Scientist: An aspartate on a loop of the target meets CDR2 of this nanobody, while CDR3 reaches a group of hydrophobic side chains. The target is a DNA-binding helix-turn-helix protein from Anaerofustis stercorihominis, possibly just one domain of it.

Its sequence is: MKIEEAFSIRIKYLLKEKGMTAEELSKKSDVSLNYINKLITGTAKNLHIQEMGQISIAFEMPLHEFLDDEVFHHLETKYTKK

The starting nanobody is: QVQLVESGGGVVQPGRSLRLSCAASGSGFIIIIMGWYRQAPGKQRELVASILASSGSTNYADSVKGRFTISRDNSKNTMYLQMNSLKPEDTAVYYCYAMVLSSGSSGSAEVYKYWGQGTQVTVSS

This is the structural model for those sequences.
């Protein structure tokens, strides 16, 4: 699973759990609604750790807690030089 | 970048114990998972144990359940593998690994897997 896909699944779950709309998430995270919609549909590109952090804070959790979910256990990884 | 350094390997008799350590160093990353793989001569590298960096949830290979315990020191980027009741079939090179989130060359979030150099564990009489 790619990181963007896993992030999308986590966002959708938390929106439902907290009863939050994509528009509310956009306002709380200071990330554009257009980009949040792309994250939700799995079409976002160039996801930055800053945006991940802003979104996690909008759900009232630090990024490391946000990432500590089953959906992130089997991520596809990039080649490392070692 | 992340650097992983294993220590604690050695030669021991069956039934004895060893404790492996893996120190992670570097900056600009968030560790998602740490764990241990092992590779015996002529075999593929296999997962031994893993631990989630935040919750501390663990996963073990069936062959080591009840004998090995993985743990992590929250105040250090150091992971441990306590290996009890060692058997000759545990003989292998043990590799520390980490799955991390970091910014790639384009600035986008990317997931990388890093490996240590390996430490030899030999169990023989």
């Amino acid at each position: 699973m790619k990181i963007e896909e896993a992030f999308s699944i986590r966002i959708k779950y938390l929106l439902k759990e907290k009863g939050m709309t994509a528009e509310e998430l956009s306002k709380k995270s200071d990330v554009s609604l257009n980009y949040i919609n792309k994250l939700i549909t799995g079409t976002a590109k160039n996801l930055h750790i800053q945006e991940m952090g802003q979104i996690s804070i909008a759900f009232e959790m630090p990024l490391h807690e946000f990432l500590d979910d089953e959906v992130f256990h089997h991520l596809e990884t990039k080649y490392t030089k070692k | 970048q992340v650097q992983l350094v294993e220590s604690g390997g050695g030669v021991v008799q069956p039934g004895r114990s060893l404790r492996l350590s893996c120190a992670a160093s570097g900056s600009g990353f968030i560790i998602i998972i740490m764990g241990w793989y092992r590779q015996a001569p002529g075999k593929q590298r296999e997962l031994v144990a893993s631990i989630l960096a935040s919750s501390g949830s663990t996963n073990y290979a069936d062959s080591v359940k009840g004998r090995f315990t993985i743990s992590r020191d929250n105040s250090k980027n150091t992971m441990y593998l306590q290996m009890n009741s060692l058997k000759p079939e545990d003989t292998a090179v043990y590799y520390c690994y980490a799955m991390v989130l970091s910014s790639g060359s384009s600035g986008s979030a990317e997931v990388y897997k890093y490996w240590g150099q390996g430490t030899q564990v030999t169990v023989s009489s």

Numbering runs sequentially along each chain, with no antibody scheme. What do the outcomes rest on?

Colleague: Every structure and every effect on binding comes from a computer model's assessment of the interface, and none is measured.

Scientist: What does L101Y do in the binder's CDR3?

Colleague: L101Y is expected to reduce affinity. The leucine rests against the target's I3, I49 and M52, all nonpolar residues on helices. With tyrosine the binder cannot be placed reliably, so its new contacts are unknown. A large, rigid ring with a polar tip may be a poor match for this patch. Leucine stays.

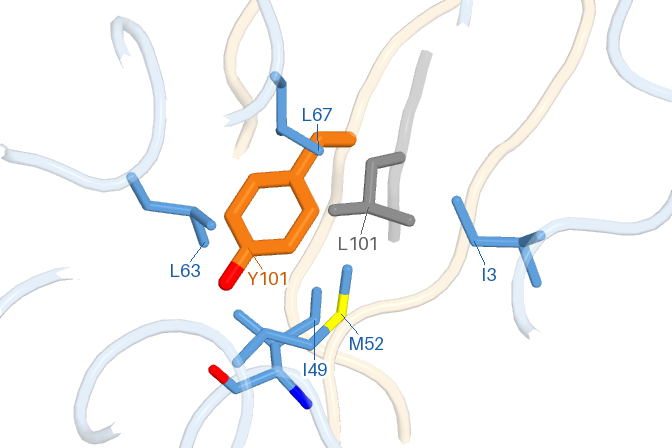
L101Y laid onto the earlier design's pose, with the old side chain gray, the new one orange, and target residues I3, I49, M52, L63 and L67 blue. In every panel, a dashed line is a polar contact in that particular model; the discussion ignores those that don't recur across predictions.

Scientist: And a smaller side chain there, L101A?

Colleague: That is expected to reduce affinity sharply. Again there is no dependable model of the complex. Alanine's methyl group probably cannot span the target's I3, I49 and M52 as leucine does, which would leave less hydrophobic surface buried. The starting sequence remains the working design, the one each variant is compared with.

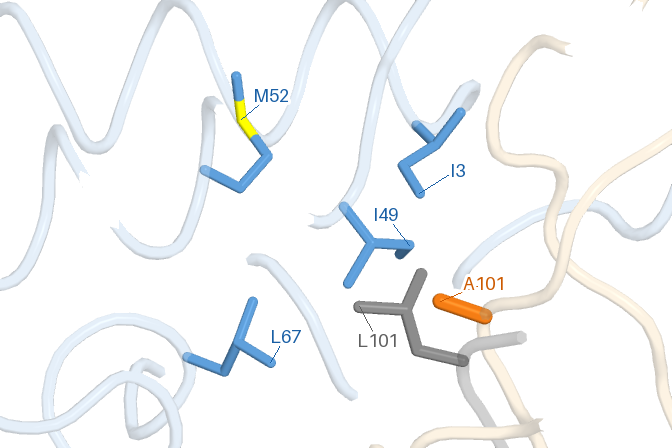
L101A beside target residues I3, I49, M52 and L67.

Scientist: How does S54Y fare in CDR2?

Colleague: S54Y is expected to enhance affinity. The serine lies against only the target's D68, the loop aspartate. Tyrosine extends across H64 and E65 as well, with a hydrogen bond to E65 and a backbone hydrogen bond to D68. The likely advantage is that its ring covers more surface while its hydroxyl suits polar neighbors. The replacement enters the working design.

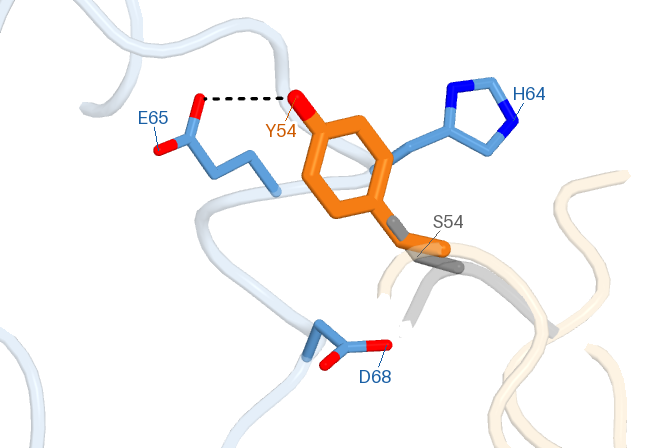
S54Y with target residues H64, E65 and D68.

Scientist: What about L52T, in the same loop?

Colleague: It too is expected to enhance affinity. In the working design, leucine touches the target's D68 and H73. Threonine gives up that packing and forms a hydrogen bond to D68, and a hydroxyl is plausibly a better neighbor for a carboxylate than a hydrocarbon is. Elsewhere, binder Y112 gains contact with target T80, and binder Y54 loses its backbone bond to D68. The working design now carries S54Y+L52T.

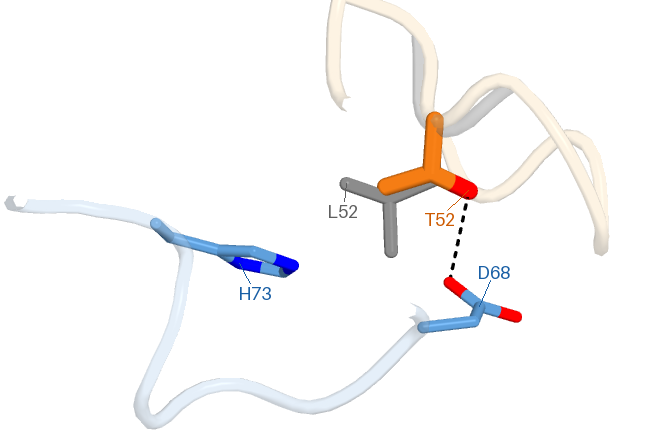
L52T with target residues D68 and H73.

Scientist: What happens with E110W+V111E in CDR3?

Colleague: This pair is expected to reduce affinity greatly. Beforehand, binder E110 lies along the target's K78, while binder V111 sits against I3, L75 and T77 and pairs its backbone with that of K78. The variant has no trustworthy placement. It removes a negative charge beside a lysine and introduces one beside hydrophobic residues. Either could be costly, and this variant cannot separate them. Neither is kept.

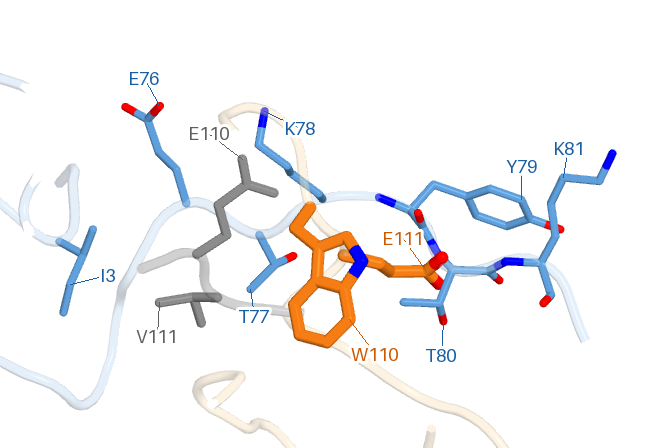
E110W+V111E laid onto the earlier design's pose, with target residues including I3, T77 and K78.

Scientist: What does S108T do?

Colleague: It is expected to leave affinity about the same. This CDR3 serine touches the target's N46 and hydrogen-bonds to it. Threonine keeps the contact without the bond, which suggests that the bond contributes little or that the added methyl group makes up for it. The working design is unchanged.

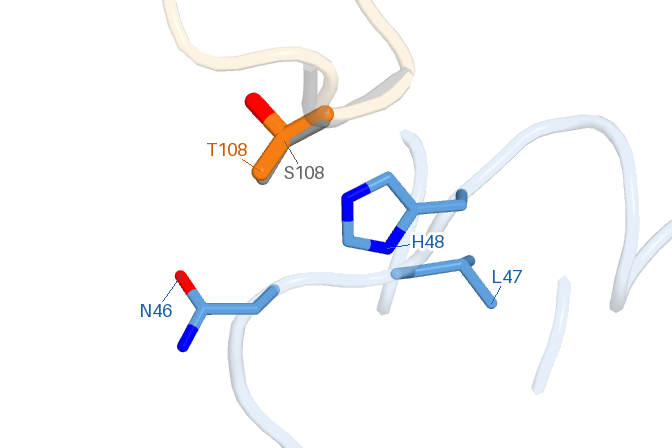
S108T near target residues N46, L47 and H48.

Scientist: How about L101F?

Colleague: Phenylalanine is expected to reduce affinity. It keeps the target's I3 and M52, loses I49, and reaches F7, L67, F72 and L75. The far end of CDR3 also rearranges: binder K113 gains backbone bonds to target Y79 and K81, and binder Y112 moves from T80 to Y79, while binder M99 and Y114 lose T77 and T80 respectively. Touching more residues need not mean fitting better, and the ring may be accommodated only by shifting the loop. Leucine is retained.

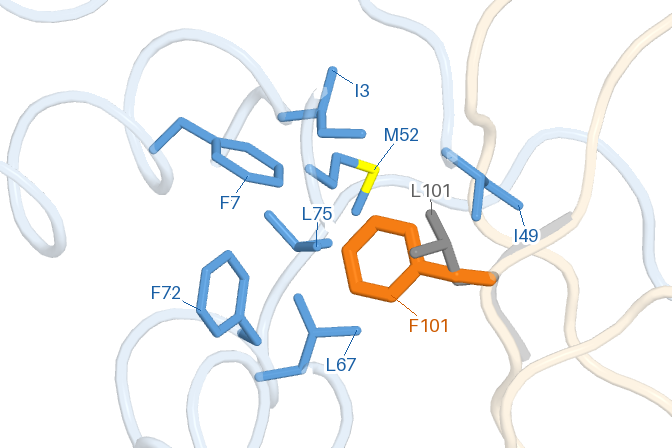
L101F among target residues I3, F7, I49, M52, L67, F72 and L75.

Scientist: And next door, S102A?

Colleague: No real change in affinity is expected. Serine only grazes the target's I49, and so does alanine. The hydroxyl seems to do little at the interface, and the replacement is not carried forward.

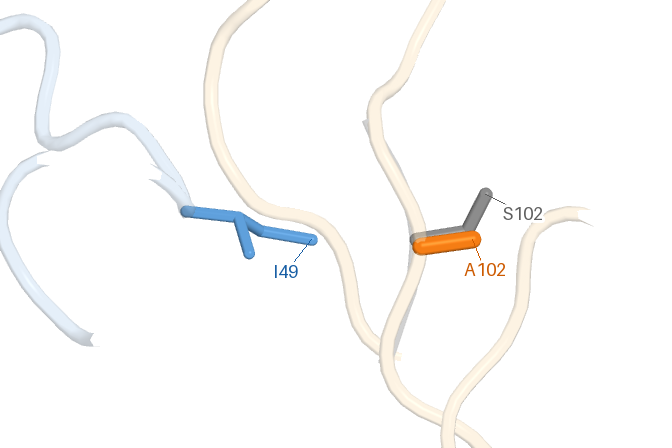
S102A with target residue I49.

Scientist: What comes of Y54I+S108T?

Colleague: Together they are expected to reduce affinity. Isoleucine still meets the target's H64 and D68, but loses both the packing and the hydrogen bond with E65. Threonine touches target N46 and H48. Among other shifts, binder L101 trades target I3 for L67, and binder G107 gains a backbone bond to target I49. Since S108T alone is about neutral, Y54I is the likelier cause, perhaps because a shorter, nonpolar side chain cannot engage the glutamate. The pair is set aside.

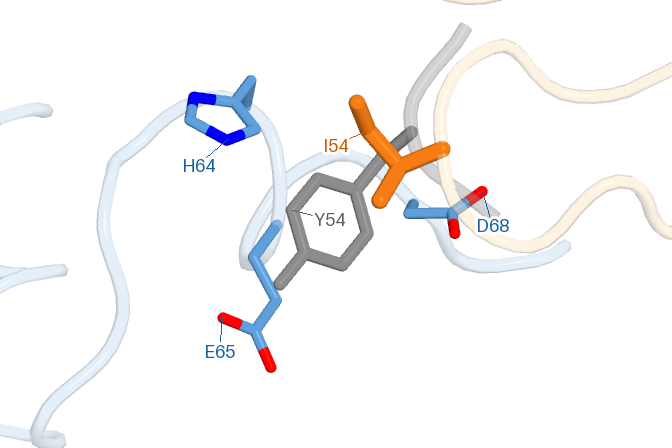
Y54I with target residues H64, E65 and D68.

Scientist: And Y54S+S103P?

Colleague: This variant is also expected to reduce affinity. In CDR3, proline settles against the target's I49, which binder S103 hardly reaches. In CDR2, serine keeps target H64 and D68 but lets go of E65, and binder T52 loses its bond to D68 while gaining contact with H73. The result agrees with the earlier preference for tyrosine over serine, though the proline's own effect is unknown. Neither replacement stays.

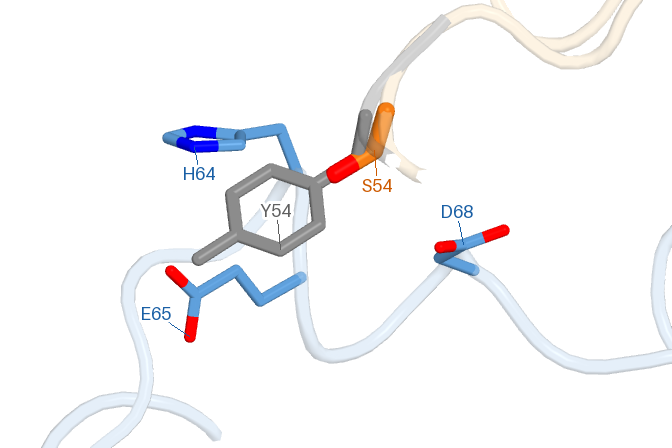
Y54S with target residues H64, E65 and D68.

Scientist: What does Y114W do at the end of CDR3?

Colleague: Affinity is expected to stay much as it is. The tyrosine lies against the target's T80, whereas tryptophan only brushes K81 and K82. Binder Y112 also loses target T80, and binder K113 loses target T77. These contacts near the target's C terminus appear to matter little. Tyrosine remains.

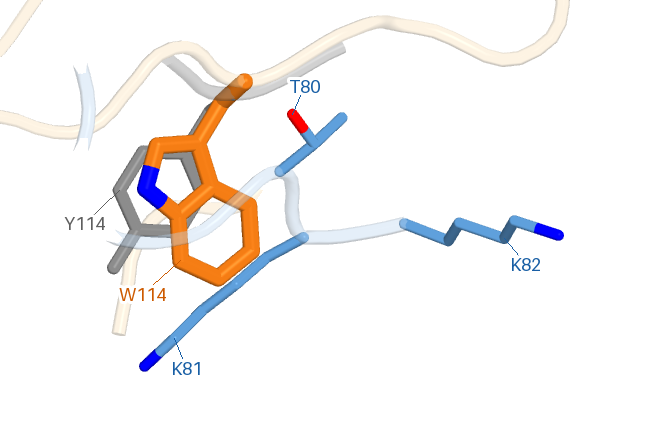
Y114W near target residues T80, K81 and K82.

Scientist: And a charge there, Y114E?

Colleague: That is likewise expected to make little difference to affinity. Glutamate gives up the target's T80 and scarcely reaches K81, forming no salt bridge. With both a larger ring and an acid tolerated, the position looks peripheral. The working design stands.

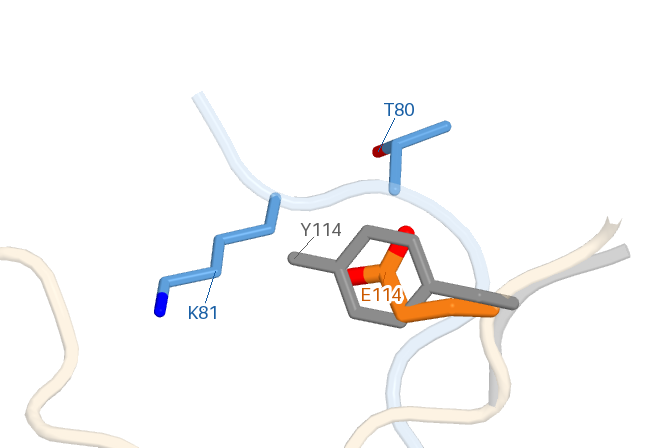
Y114E near target residues T80 and K81.

Scientist: How does K113R fare?

Colleague: It is expected to leave affinity essentially unchanged. Arginine keeps the positive charge and rests on the target's T77 as lysine does. A backbone hydrogen bond with target K78 appears, but brings no evident benefit, so lysine stays.

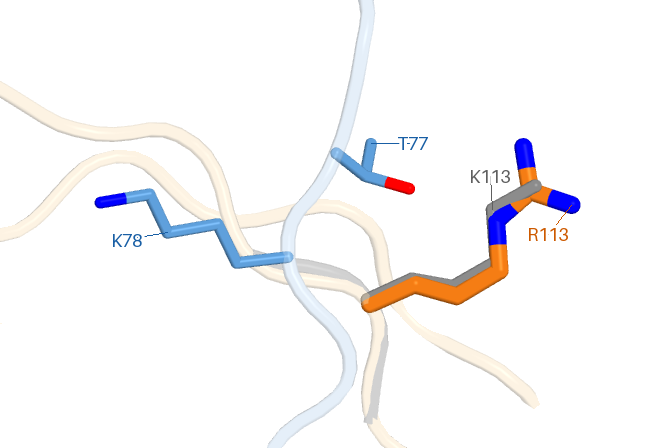
K113R with target residues T77 and K78.

Scientist: What about E110W by itself?

Colleague: Alone, it is expected to reduce affinity, though less severely than E110W+V111E. Tryptophan still lies against the target's K78, but cannot complement its charge as glutamate can, which may explain the cost. Binder M99 also loses target T77. The comparison suggests that V111E adds harm of its own in the pair. Glutamate is kept.

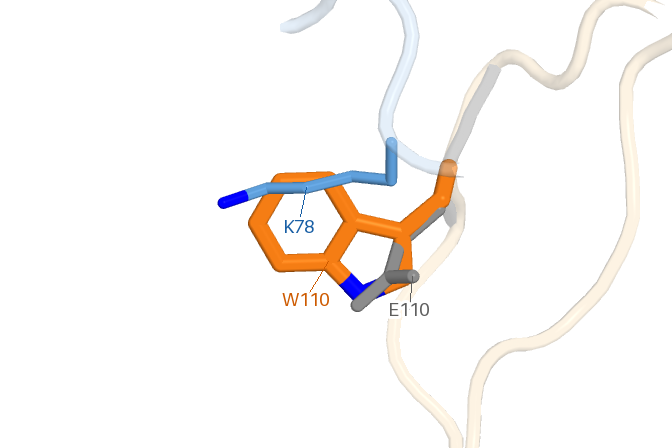
E110W with target residue K78.

Scientist: Back in CDR2, what does Y54K do?

Colleague: Lysine is expected to reduce affinity. It touches the same target residues as tyrosine, H64, E65 and D68, but lacks the hydrogen bond to E65 and forms no salt bridge with either acid. A flexible, charged chain apparently cannot stand in for the ring and its hydroxyl, even on an acidic surface. The working design keeps tyrosine.

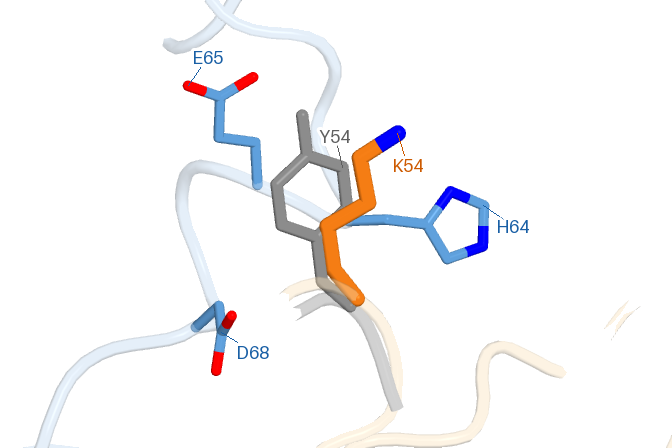
Y54K with target residues H64, E65 and D68.

Scientist: What happens with S55Y+S108T?

Colleague: The combination is expected to enhance affinity. Binder S55 hydrogen-bonds to the target's D68 and has a backbone bond to it as well. Tyrosine keeps the backbone bond, lies against E65 and D68, and hydrogen-bonds to E65. Binder Y54 gives up its own bond to E65 but regains its backbone bond to D68, and binder T52 now also packs against D68. Binder T108 touches target N46 without serine's hydrogen bond.

Because S108T alone changes little, S55Y is the probable source of the gain, perhaps by covering more of the acidic patch, although it is not tried alone. Both replacements join the working design.

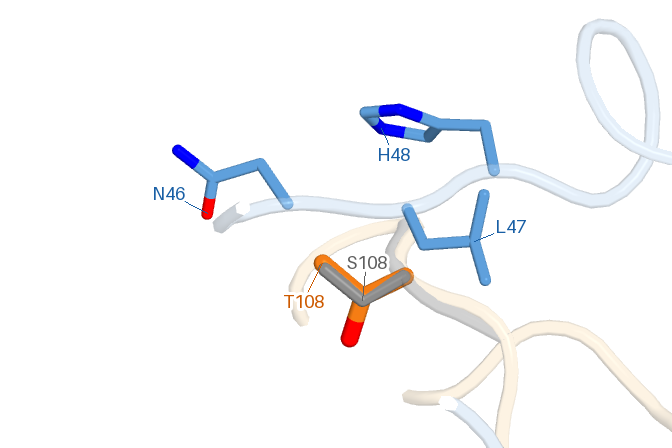
S108T with target residues N46, L47 and H48.

Scientist: And from there, Y54S+T108E?

Colleague: That variant is expected to reduce affinity. Serine keeps the contacts with the target's E65 and D68, and exchanges tyrosine's packing against H64 for hydrogen bonds to that histidine's side chain and backbone. Glutamate leaves target N46 and only skims L47 and H48, while binder K113 gains a backbone bond to target K78. Losing the ring, losing the N46 contact, or both could be responsible. Neither replacement is adopted.

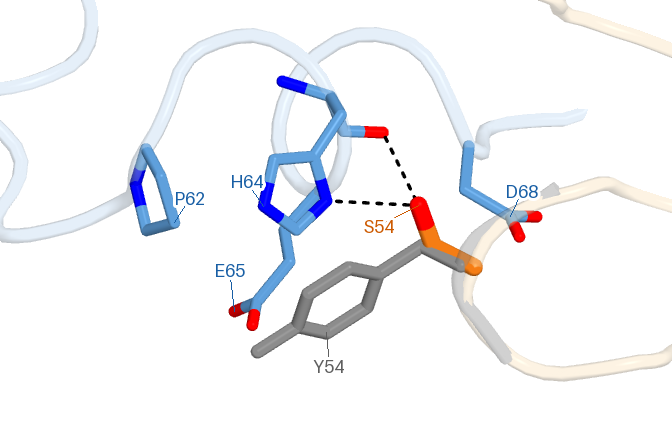
Y54S with target residues P62, H64, E65 and D68.

Scientist: Which design comes out best overall?

Colleague: The one carrying L52T+S54Y+S55Y+S108T. This set is expected to enhance affinity greatly over the start, although the predicted interface is only moderately confident.

Its sequence is: QVQLVESGGGVVQPGRSLRLSCAASGSGFIIIIMGWYRQAPGKQRELVASITAYYGSTNYADSVKGRFTISRDNSKNTMYLQMNSLKPEDTAVYYCYAMVLSSGSSGTAEVYKYWGQGTQVTVSS

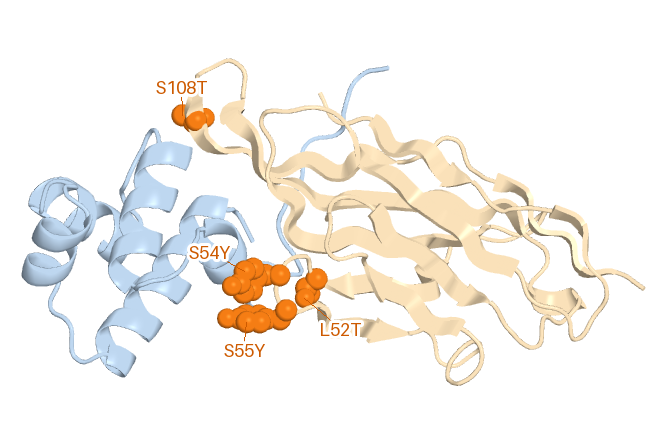
The whole final complex, with the target pale blue, the binder pale orange, and the side chains that differ from the start as orange spheres.

Scientist: So what does this target want from a binder?

Colleague: Against the target's H64, E65 and D68, the predictions favor side chains that combine packing with hydrogen bonding: threonine at binder position 52 and tyrosines at 54 and 55. Variants with serine, isoleucine or lysine at 54 all fare worse. Against the target's I3, I49 and M52, they favor a medium-sized aliphatic residue, leucine, at binder position 101, where aromatic rings do worse and alanine far worse.

They also favor keeping the binder's acidic E110 beside target K78 and, less directly, its nonpolar V111 beside target I3 and L75. Binder positions 102, 113 and 114 tolerate the replacements tried, and 108 accepts serine or threonine. The changes to avoid, on these predictions, are resizing L101, removing the ring at 54, trading the charge at 110 for bulk, and probably putting a charge at 111.